# Fitting a nanobody to the RRM domain of ESRP2

How can a binder grip a surface that mixes flexible positive charges with exposed hydrophobic groups? Lysine and arginine are comfortable in water, and any polar group that a binder covers needs a new partner. This is the problem posed by a patch of strands and loops on the RRM domain of human epithelial splicing regulatory protein 2 (ESRP2).

Target sequence: VILRLRGLPFSAGPTDVLGFLGPECPVTGGTEGLLFVRHPDGRPTGDAFALFACEELAQAALRRHKGMLGKRYIELFRSTA

Starting nanobody (VHH): QVQLVETGGGLVQPGGSLRLSCTASGYTFSSYSMNWVRQAPGKGLEWLSGIKAGTGTIYYVDSVKGRFTISRDNAKNTLYLQMNSLQPDDTAVYFCAREAKDDGGGLLDYWGQGTQVTVSS

Predicted starting complex, target first:
Amino acid sequence: VILRLRGLPFSAGPTDVLGFLGPECPVTGGTEGLLFVRHPDGRPTGDAFALFACEELAQAALRRHKGMLGKRYIELFRSTA
Amino acid sequence: QVQLVETGGGLVQPGGSLRLSCTASGYTFSSYSMNWVRQAPGKGLEWLSGIKAGTGTIYYVDSVKGRFTISRDNAKNTLYLQMNSLQPDDTAVYFCAREAKDDGGGLLDYWGQGTQVTVSS
């Protein structure tokens, strides 16, 4: 199951995303299950995709929707990509 | 200069109600989405509610849905949070925050000083 995170700080790295999700929402392969979206010029967009092993883990992660990372609320959506 | 000032906090018994106000100046208030965020003692920031510019669409975190009501009065440049059925876990500093435009979403770029809400018997 794939979720999309939106609103990440441009400085956010894999560790920041895993920390935001917390230990109850493990991403498949840890940092390797994350894909950060970039503009064509390589600049970050603030979006990332996260891979979850099952629906239960994805539901746990969806509870973090609108959770704060710094001064940003982070949105989580189910992905079709 | 963008300025946000919260008022209306205080001490209240469990089950009580408070209405917070946030007066905005230095920008076109009606053209920005606005949010409430709180910080309990020793905890991180918790987003509570937002109201979108234009559509006026309203969102709440699940823990306050049905108890808290966000509203805005664009003629008075004021954002409100009506808080009912307050419990000790609602004790926090409450901030109003302006949502930035055109930056990828979710950034709260200007914040008030916060107002203390204490729920205790």
């Amino acid at each position: 199951v794939i979720l999309r995170l939106r609103g990440l700080p441009f400085s956010a790295g894999p560790t920041d995303v895993l920390g935001f999700l917390g230990p109850e929402c493990p991403v498949t392969g840890g940092t390797e299950g994350l894909l950060f979206v970039r503009h064509p010029d390589g600049r970050p967009t603030g979006d990332a995709f996260a891979l979850f092993a099952c629906e239960e883990l994805a539901q746990a992660a969806l509870r973090r929707h609108k959770g704060m990372l710094g001064k940003r609320y982070i949105e989580l959506f189910r992905s079709t990509a | 200069q963008v300025q946000l000032v919260e008022t209306g906090g205080g001490l209240v018994q469990p089950g009580g109600s408070l209405r917070l106000s946030c007066t905005a100046s230095g920008y076109t208030f009606s053209s920005y989405s606005m949010n409430w965020v709180r910080q309990a003692p020793g905890k991180g920031l918790e987003w509570l509610s937002g109201i979108k510019a234009g559509t006026g669409t309203i969102y709440y975190v699940d823990s306050v849905k049905g108890r808290f009501t966000i509203s805005r009065d664009n003629a008075k440049n004021t954002l409100y949070l009506q808080m009912n059925s307050l419990q000790p876990d609602d004790t926090a500093v409450y901030f109003c925050a302006r949502e930035a435009k055109d930056d990828g979403g979710g950034l709260l770029d200007y914040w008030g000083q916060g107002t203390q809400v204490t729920v205790s018997s």

Residues are numbered sequentially along each chain, not by an antibody scheme. All structures and effects on binding here are computational judgments from a predictive model, not measurements.

At the start, the binder's CDR3 loop lies along target K71, R72 and Y73. Its framework residues L45, W47 and W111 gather around target M68, and K52 in its CDR2 hydrogen-bonds to target Y73. Each mutant is made from, and compared with, the best binder so far, called the incumbent.

## 1. D103S

D103, in the binder's CDR3, forms a salt bridge with target R72. What happens when serine takes its place?

Predicted binding is essentially unchanged, and the incumbent stays. S103 makes a hydrogen bond to target R72 involving the backbone, which may compensate for the missing charge pair.

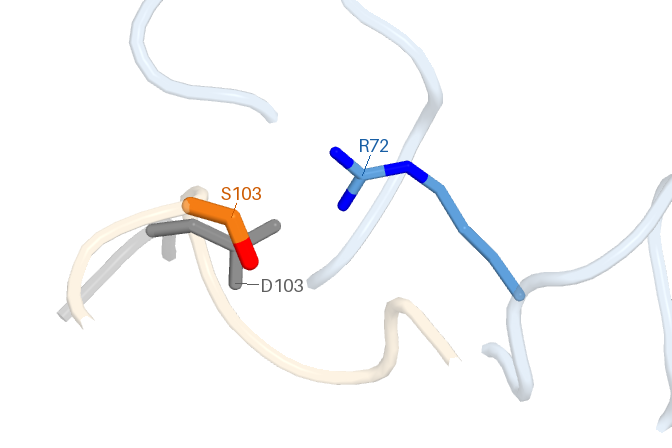
D103S beside target R72, with the old side chain in gray, the new one in orange and the target in blue. Here and below, any dashes link polar atoms that lie close in one sampled model; the description keeps to bonds found in a majority of the models.

## 2. Y59H, D103Q, G105T and G106Q

In CDR2, Y59 grazes target K66. In CDR3, D103 pairs with target R72, while G105 and G106 make backbone hydrogen bonds to target R72 and Y73, respectively. How does replacing all four affect binding?

The mutant is predicted to bind worse and cannot be placed reliably on the target. Losing the glycines may distort the loop, but no single mutation can be blamed.

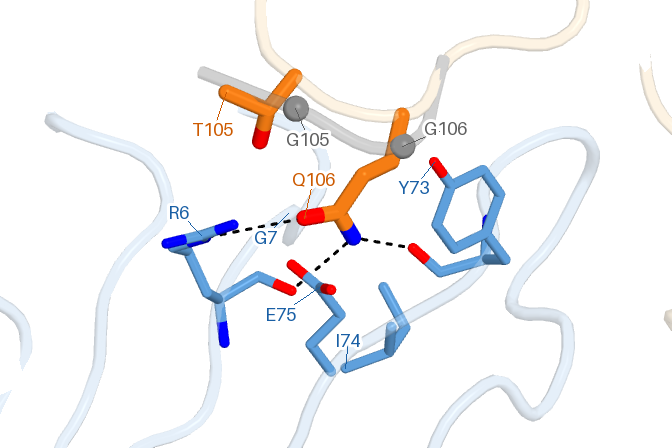
G106Q and G105T, with target R6, G7, Y73, I74 and E75.

## 3. L108F

Binder L108 rests against target Y73 and hydrogen-bonds, backbone to backbone, with target K71. What does phenylalanine do here?

It is predicted to diminish binding. No trustworthy pose emerges, though one possibility is that the larger, rigid ring cannot fit without disturbing the backbone pairing.

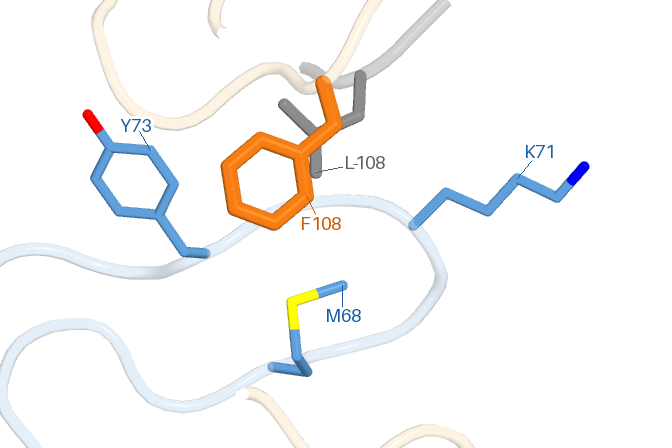
L108F among target M68, K71 and Y73.

## 4. A53D, A100S, K101R and G104S

Binder A53, A100 and K101 have no lasting contact with the target, and G104 only brushes target R6 and G7. What follows from changing them together?

The mutant is predicted to bind about as well as the incumbent and is not kept. S104 gains a hydrogen bond to target R72, binder K52 loses its bond to target Y73, and the other new residues remain unengaged. The gain and loss may cancel.

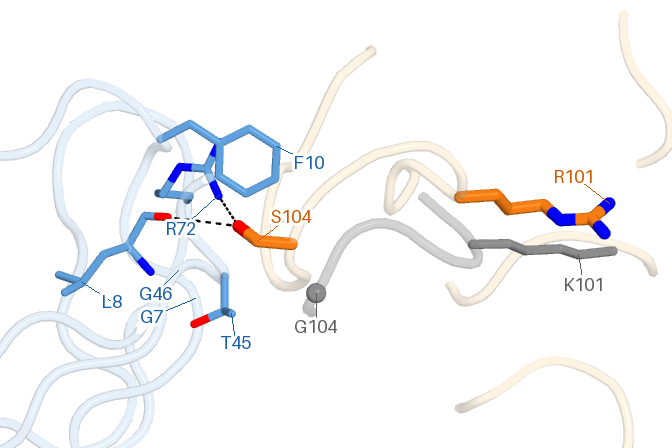
G104S and K101R, with target residues including G7, L8, F10 and R72.

## 5. Y59W, G105L, G106Y and L108K

Binder Y59 lightly touches target K66. G105, G106 and L108 make backbone hydrogen bonds along target K71 to Y73, and L108 also leans on that tyrosine. How do added bulk and a positive charge fare?

Binding is predicted to be worse, and the pose is uncertain. Crowding at the former glycines or repulsion between binder K108 and target K71 could each contribute.

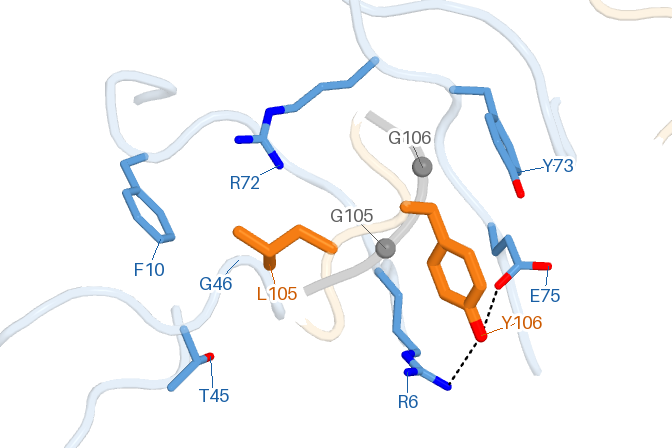
G106Y and G105L, with target residues including R6, F10, R72 and Y73.

## 6. G104R

Binder G104 has only glancing contact with target R6 and G7. What is the effect of a long, positively charged side chain?

The mutation is predicted to boost binding, and this mutant becomes the incumbent. R104 lies against target F10 and R72, makes a backbone hydrogen bond with target R6, and hydrogen-bonds to the backbone of target L8. Binder L108 also gains contact with target M68.

Reaching into the target's loop apparently outweighs the costs: R104 sits near the like charge of target R72, and binder D103 loses its salt bridge.

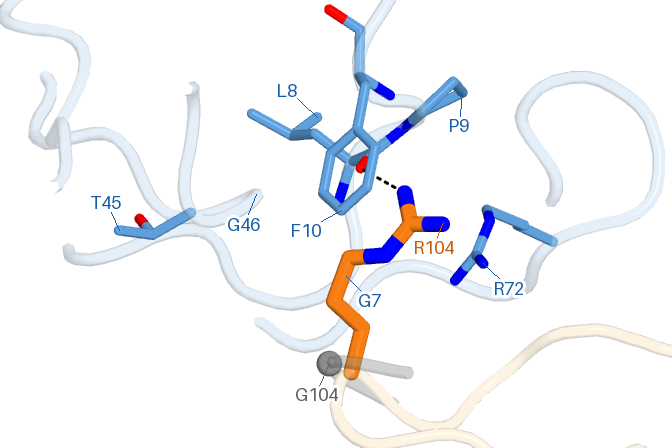
G104R with target G7 to F10, T45, G46 and R72.

## 7. G105E

Binder G105 holds target R72 through a backbone hydrogen bond. How does glutamate fare beside this basic surface?

This mutant is predicted to bind worse, with no dependable pose. Whatever attraction the charge offers, the position may need glycine's small size or its unusual range of backbone angles.

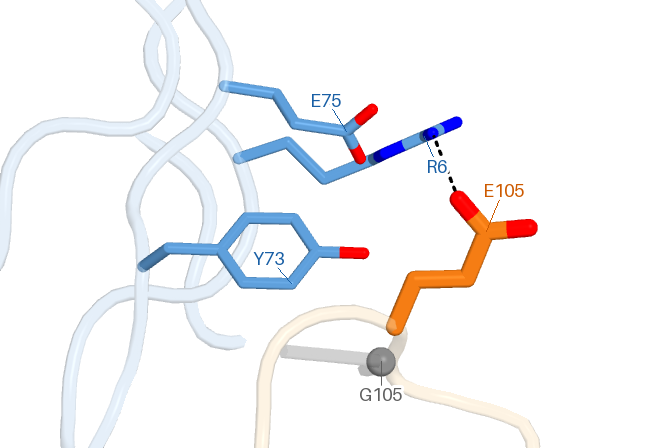
G105E with target R6, Y73 and E75.

## 8. G106W

The backbone of binder G106 pairs with that of target Y73. What happens when the smallest residue becomes the largest?

Predicted binding falls sharply, and the binder's placement is unresolved. The indole ring plausibly keeps the backbones too far apart to hydrogen-bond.

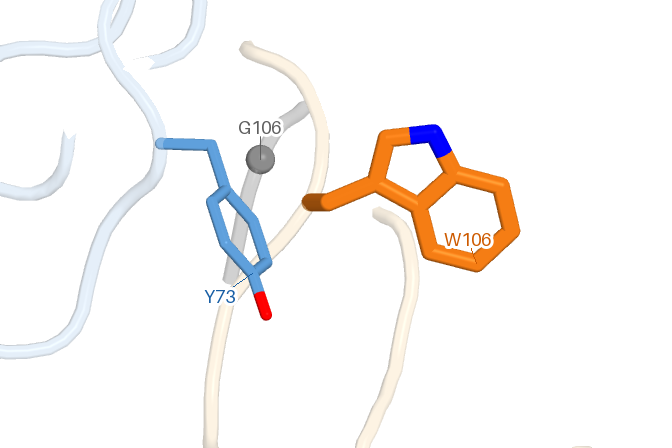
G106W beside target Y73.

## 9. S33D, N35I, R104Y and L107Y

In CDR1, S33 has no stable target contact and N35 skims target Y73. In CDR3, R104 engages target R6, L8, F10 and R72, while L107 rests on target R72. What does this combination do?

It is predicted to bind better, and all four mutations pass into the new incumbent. Y104 nestles against target G7, L8, F10, G46 and R72, keeping the hydrogen bond to the L8 backbone. Y107 spans target K71 and R72, and binder D103 regains its salt bridge. Neither CDR1 residue makes steady contact.

Tyrosine at 104 probably fills the site without arginine's repulsion, although this mutant alone cannot apportion the credit.

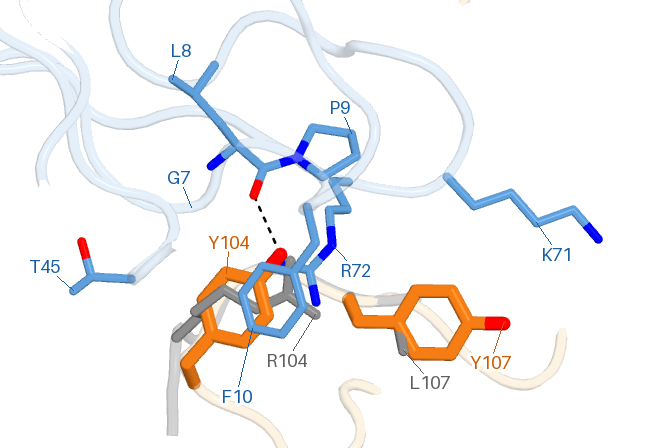
R104Y and L107Y with target G7 to F10, T45, K71 and R72.

## 10. Y107N

Binder Y107 lies across target K71 and R72. How does a small, polar asparagine compare?

The mutant is predicted to bind far worse. N107 still touches target R72 but loses K71, and a new backbone hydrogen bond between binder Y104 and target R6 does not make up the difference. Lysine and arginine have long hydrocarbon stems, which a broad ring likely covers better than a short amide.

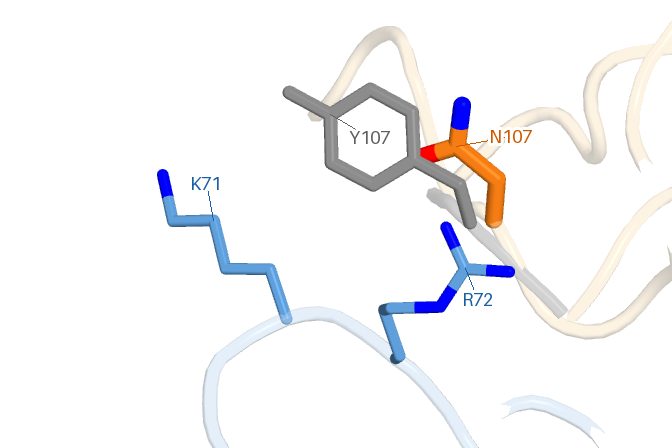
Y107N beside target K71 and R72.

## 11. I58P, G105Y, Y107F and L108F

Binder I58 has no persistent target contact, G105 hydrogen-bonds to target R72, and Y107 covers target K71 and R72. L108 touches target M68 and Y73 and pairs with the K71 backbone. What comes of these four mutations?

Together they are predicted to diminish binding greatly, leaving no credible pose. L108F and another replacement of G105 are each unfavorable alone in earlier designs, so both positions are suspects. The effects of I58P and Y107F remain unknown.

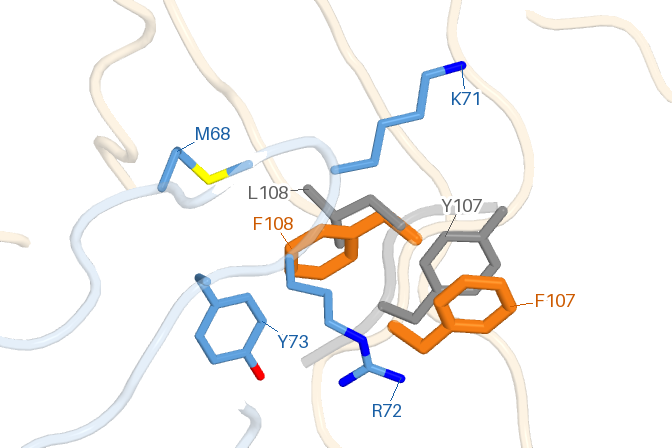
L108F and Y107F, overlaid on the incumbent's pose, with target M68, K71, R72 and Y73.

## 12. Y104E

Binder Y104 contacts target G7, L8, F10, G46 and R72. With that arginine nearby, what does a negative charge do?

Much worse binding is predicted, and the new contacts cannot be assigned. Glutamate lacks the ring's broad surface, and stripping water from its charge beside target F10 may cost more than attraction to R72 repays.

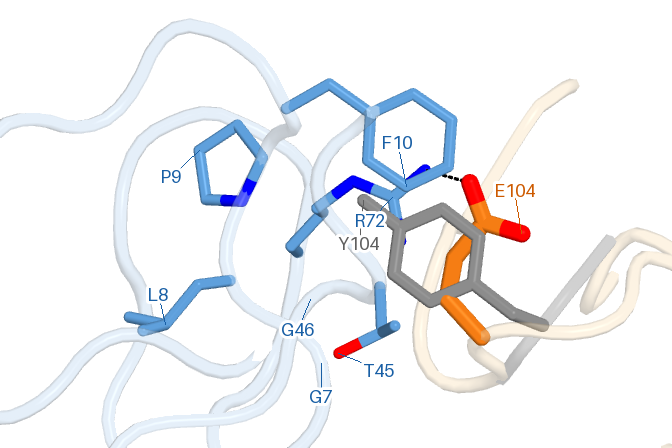
Y104E with target G7 to F10, T45, G46 and R72.

## 13. E99D, D103G, Y104E and Y107L

Binder E99 hydrogen-bonds to target Y73, D103 pairs with target R72, Y104 sits against the target loop around F10, and Y107 covers target K71 and R72. What if all four become smaller?

The mutant is predicted to bind far worse and has no well-defined pose. Y104E alone could account for this, so little can be inferred about the other mutations.

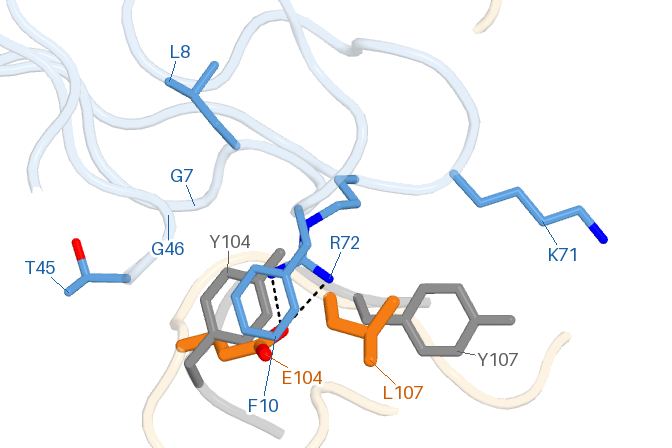
Y104E and Y107L, with target residues including L8, F10, K71 and R72.

## 14. Y104I

Binder Y104 combines packing around target F10 with a hydrogen bond to the target L8 backbone. How does a purely hydrophobic side chain perform?

Isoleucine is predicted to diminish binding. It retains target G7, F10 and R72 but loses L8 and G46, along with the hydrogen bond. The salt bridge to target R72 also shifts from binder D103 to D102. Reach and a hydrogen-bond donor, which arginine and tyrosine share, seem to matter here.

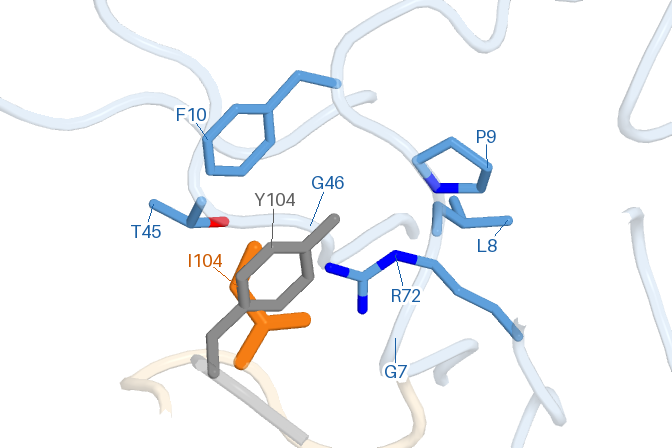
Y104I with target G7 to F10, T45, G46 and R72.

## 15. E99F

Binder E99 both presses against target Y73 and hydrogen-bonds to it. What happens if an aromatic ring meets that tyrosine instead?

The prediction is for much worse binding, without a reliable pose. Phenylalanine cannot replace the carboxylate as a hydrogen-bond acceptor, and its bulk may crowd the other binder residues around target Y73.

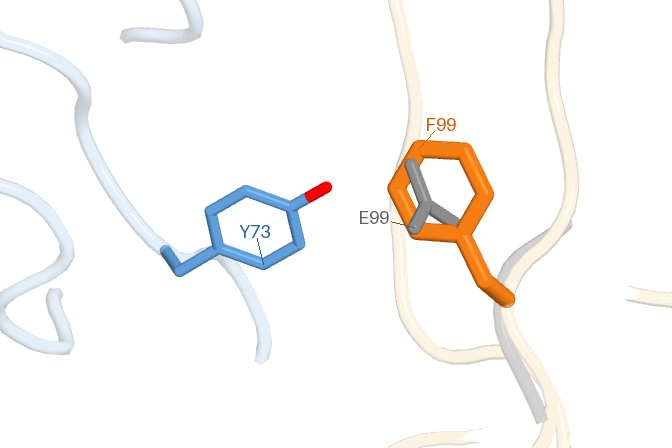
E99F, overlaid on the incumbent's pose, beside target Y73.

## 16. G105I

Binder G105 still makes its backbone hydrogen bond to target R72. How does an uncharged, branched residue fare?

It is predicted to diminish binding severely, and no convincing arrangement is found. Since glutamate is also unfavorable, the likely problem is size or backbone shape rather than polarity.

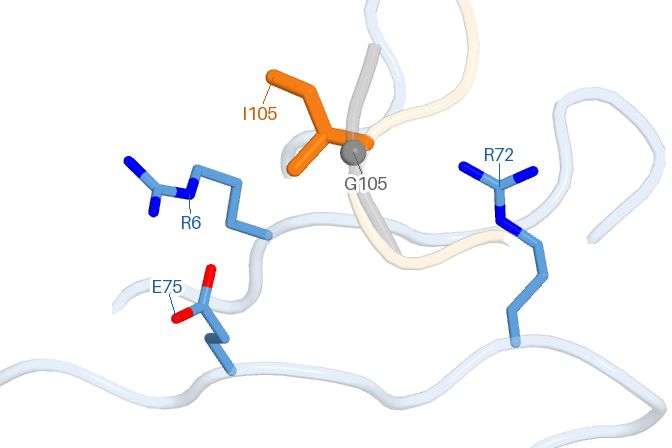
G105I with target R6, R72 and E75.

## 17. Y59E

Binder Y59 makes only marginal contact with target K66. What does glutamate do in its place?

The mutant is predicted to bind better and becomes the incumbent. E59 forms a salt bridge with target K66, and turning a passing contact into a charge pair probably explains the gain.

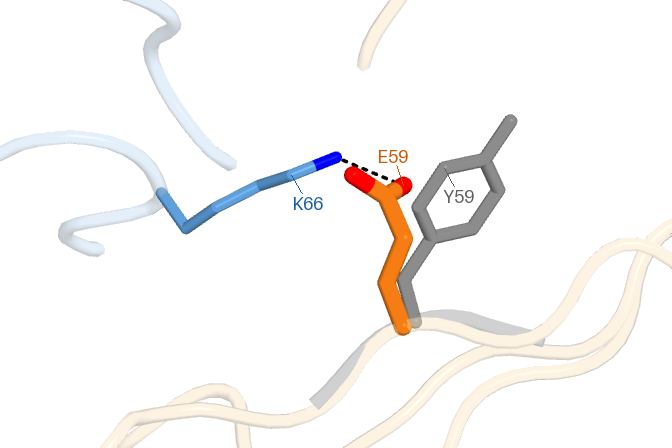
Y59E beside target K66.

## What this target wants from a binder

The best design overall comes from mutant 17 and differs from the start by S33D, N35I, Y59E, G104Y and L107Y. It is predicted to bind far better than the starting nanobody, with moderate confidence in the modelled interface.

Final sequence: QVQLVETGGGLVQPGGSLRLSCTASGYTFSSYDMIWVRQAPGKGLEWLSGIKAGTGTIEYVDSVKGRFTISRDNAKNTLYLQMNSLQPDDTAVYFCAREAKDDYGGYLDYWGQGTQVTVSS

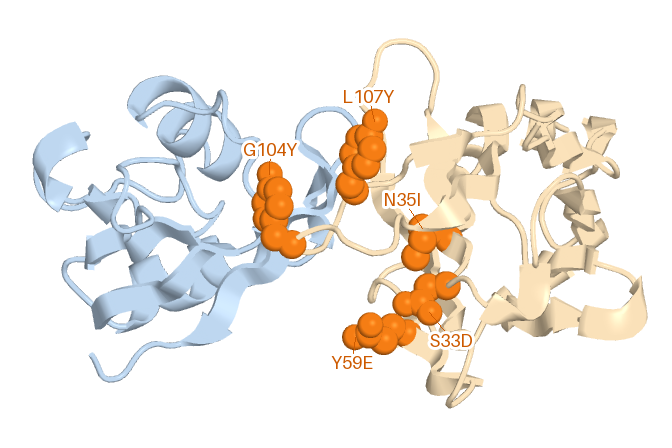
The final complex, with the target in pale blue, the binder in pale orange and side chains that differ from the start as orange spheres.

The predictions favor a CDR3 that makes backbone hydrogen bonds along target K71 to Y73, with glycine at 105 and 106 and leucine at 108. Binder E99 supplies a polar partner for target Y73, while framework L45, W47 and W111, never varied here, provide hydrophobic cover for target M68.

Around this core, they favor tyrosine at binder 104, where it can lie against target F10 and hydrogen-bond to the L8 backbone, and a broad ring at 107 across target K71 and R72. Glutamate at binder 59 suits target K66, whereas the charge at 103 appears dispensable, at least in the starting design.

They disfavor side chains at binder 105, bulk at 106, phenylalanine at 99 or 108, a short polar residue at 107, and glutamate or isoleucine at 104. Although the site is basic, added negative charge is predicted to help only where it finds a partner without displacing close packing or backbone pairing.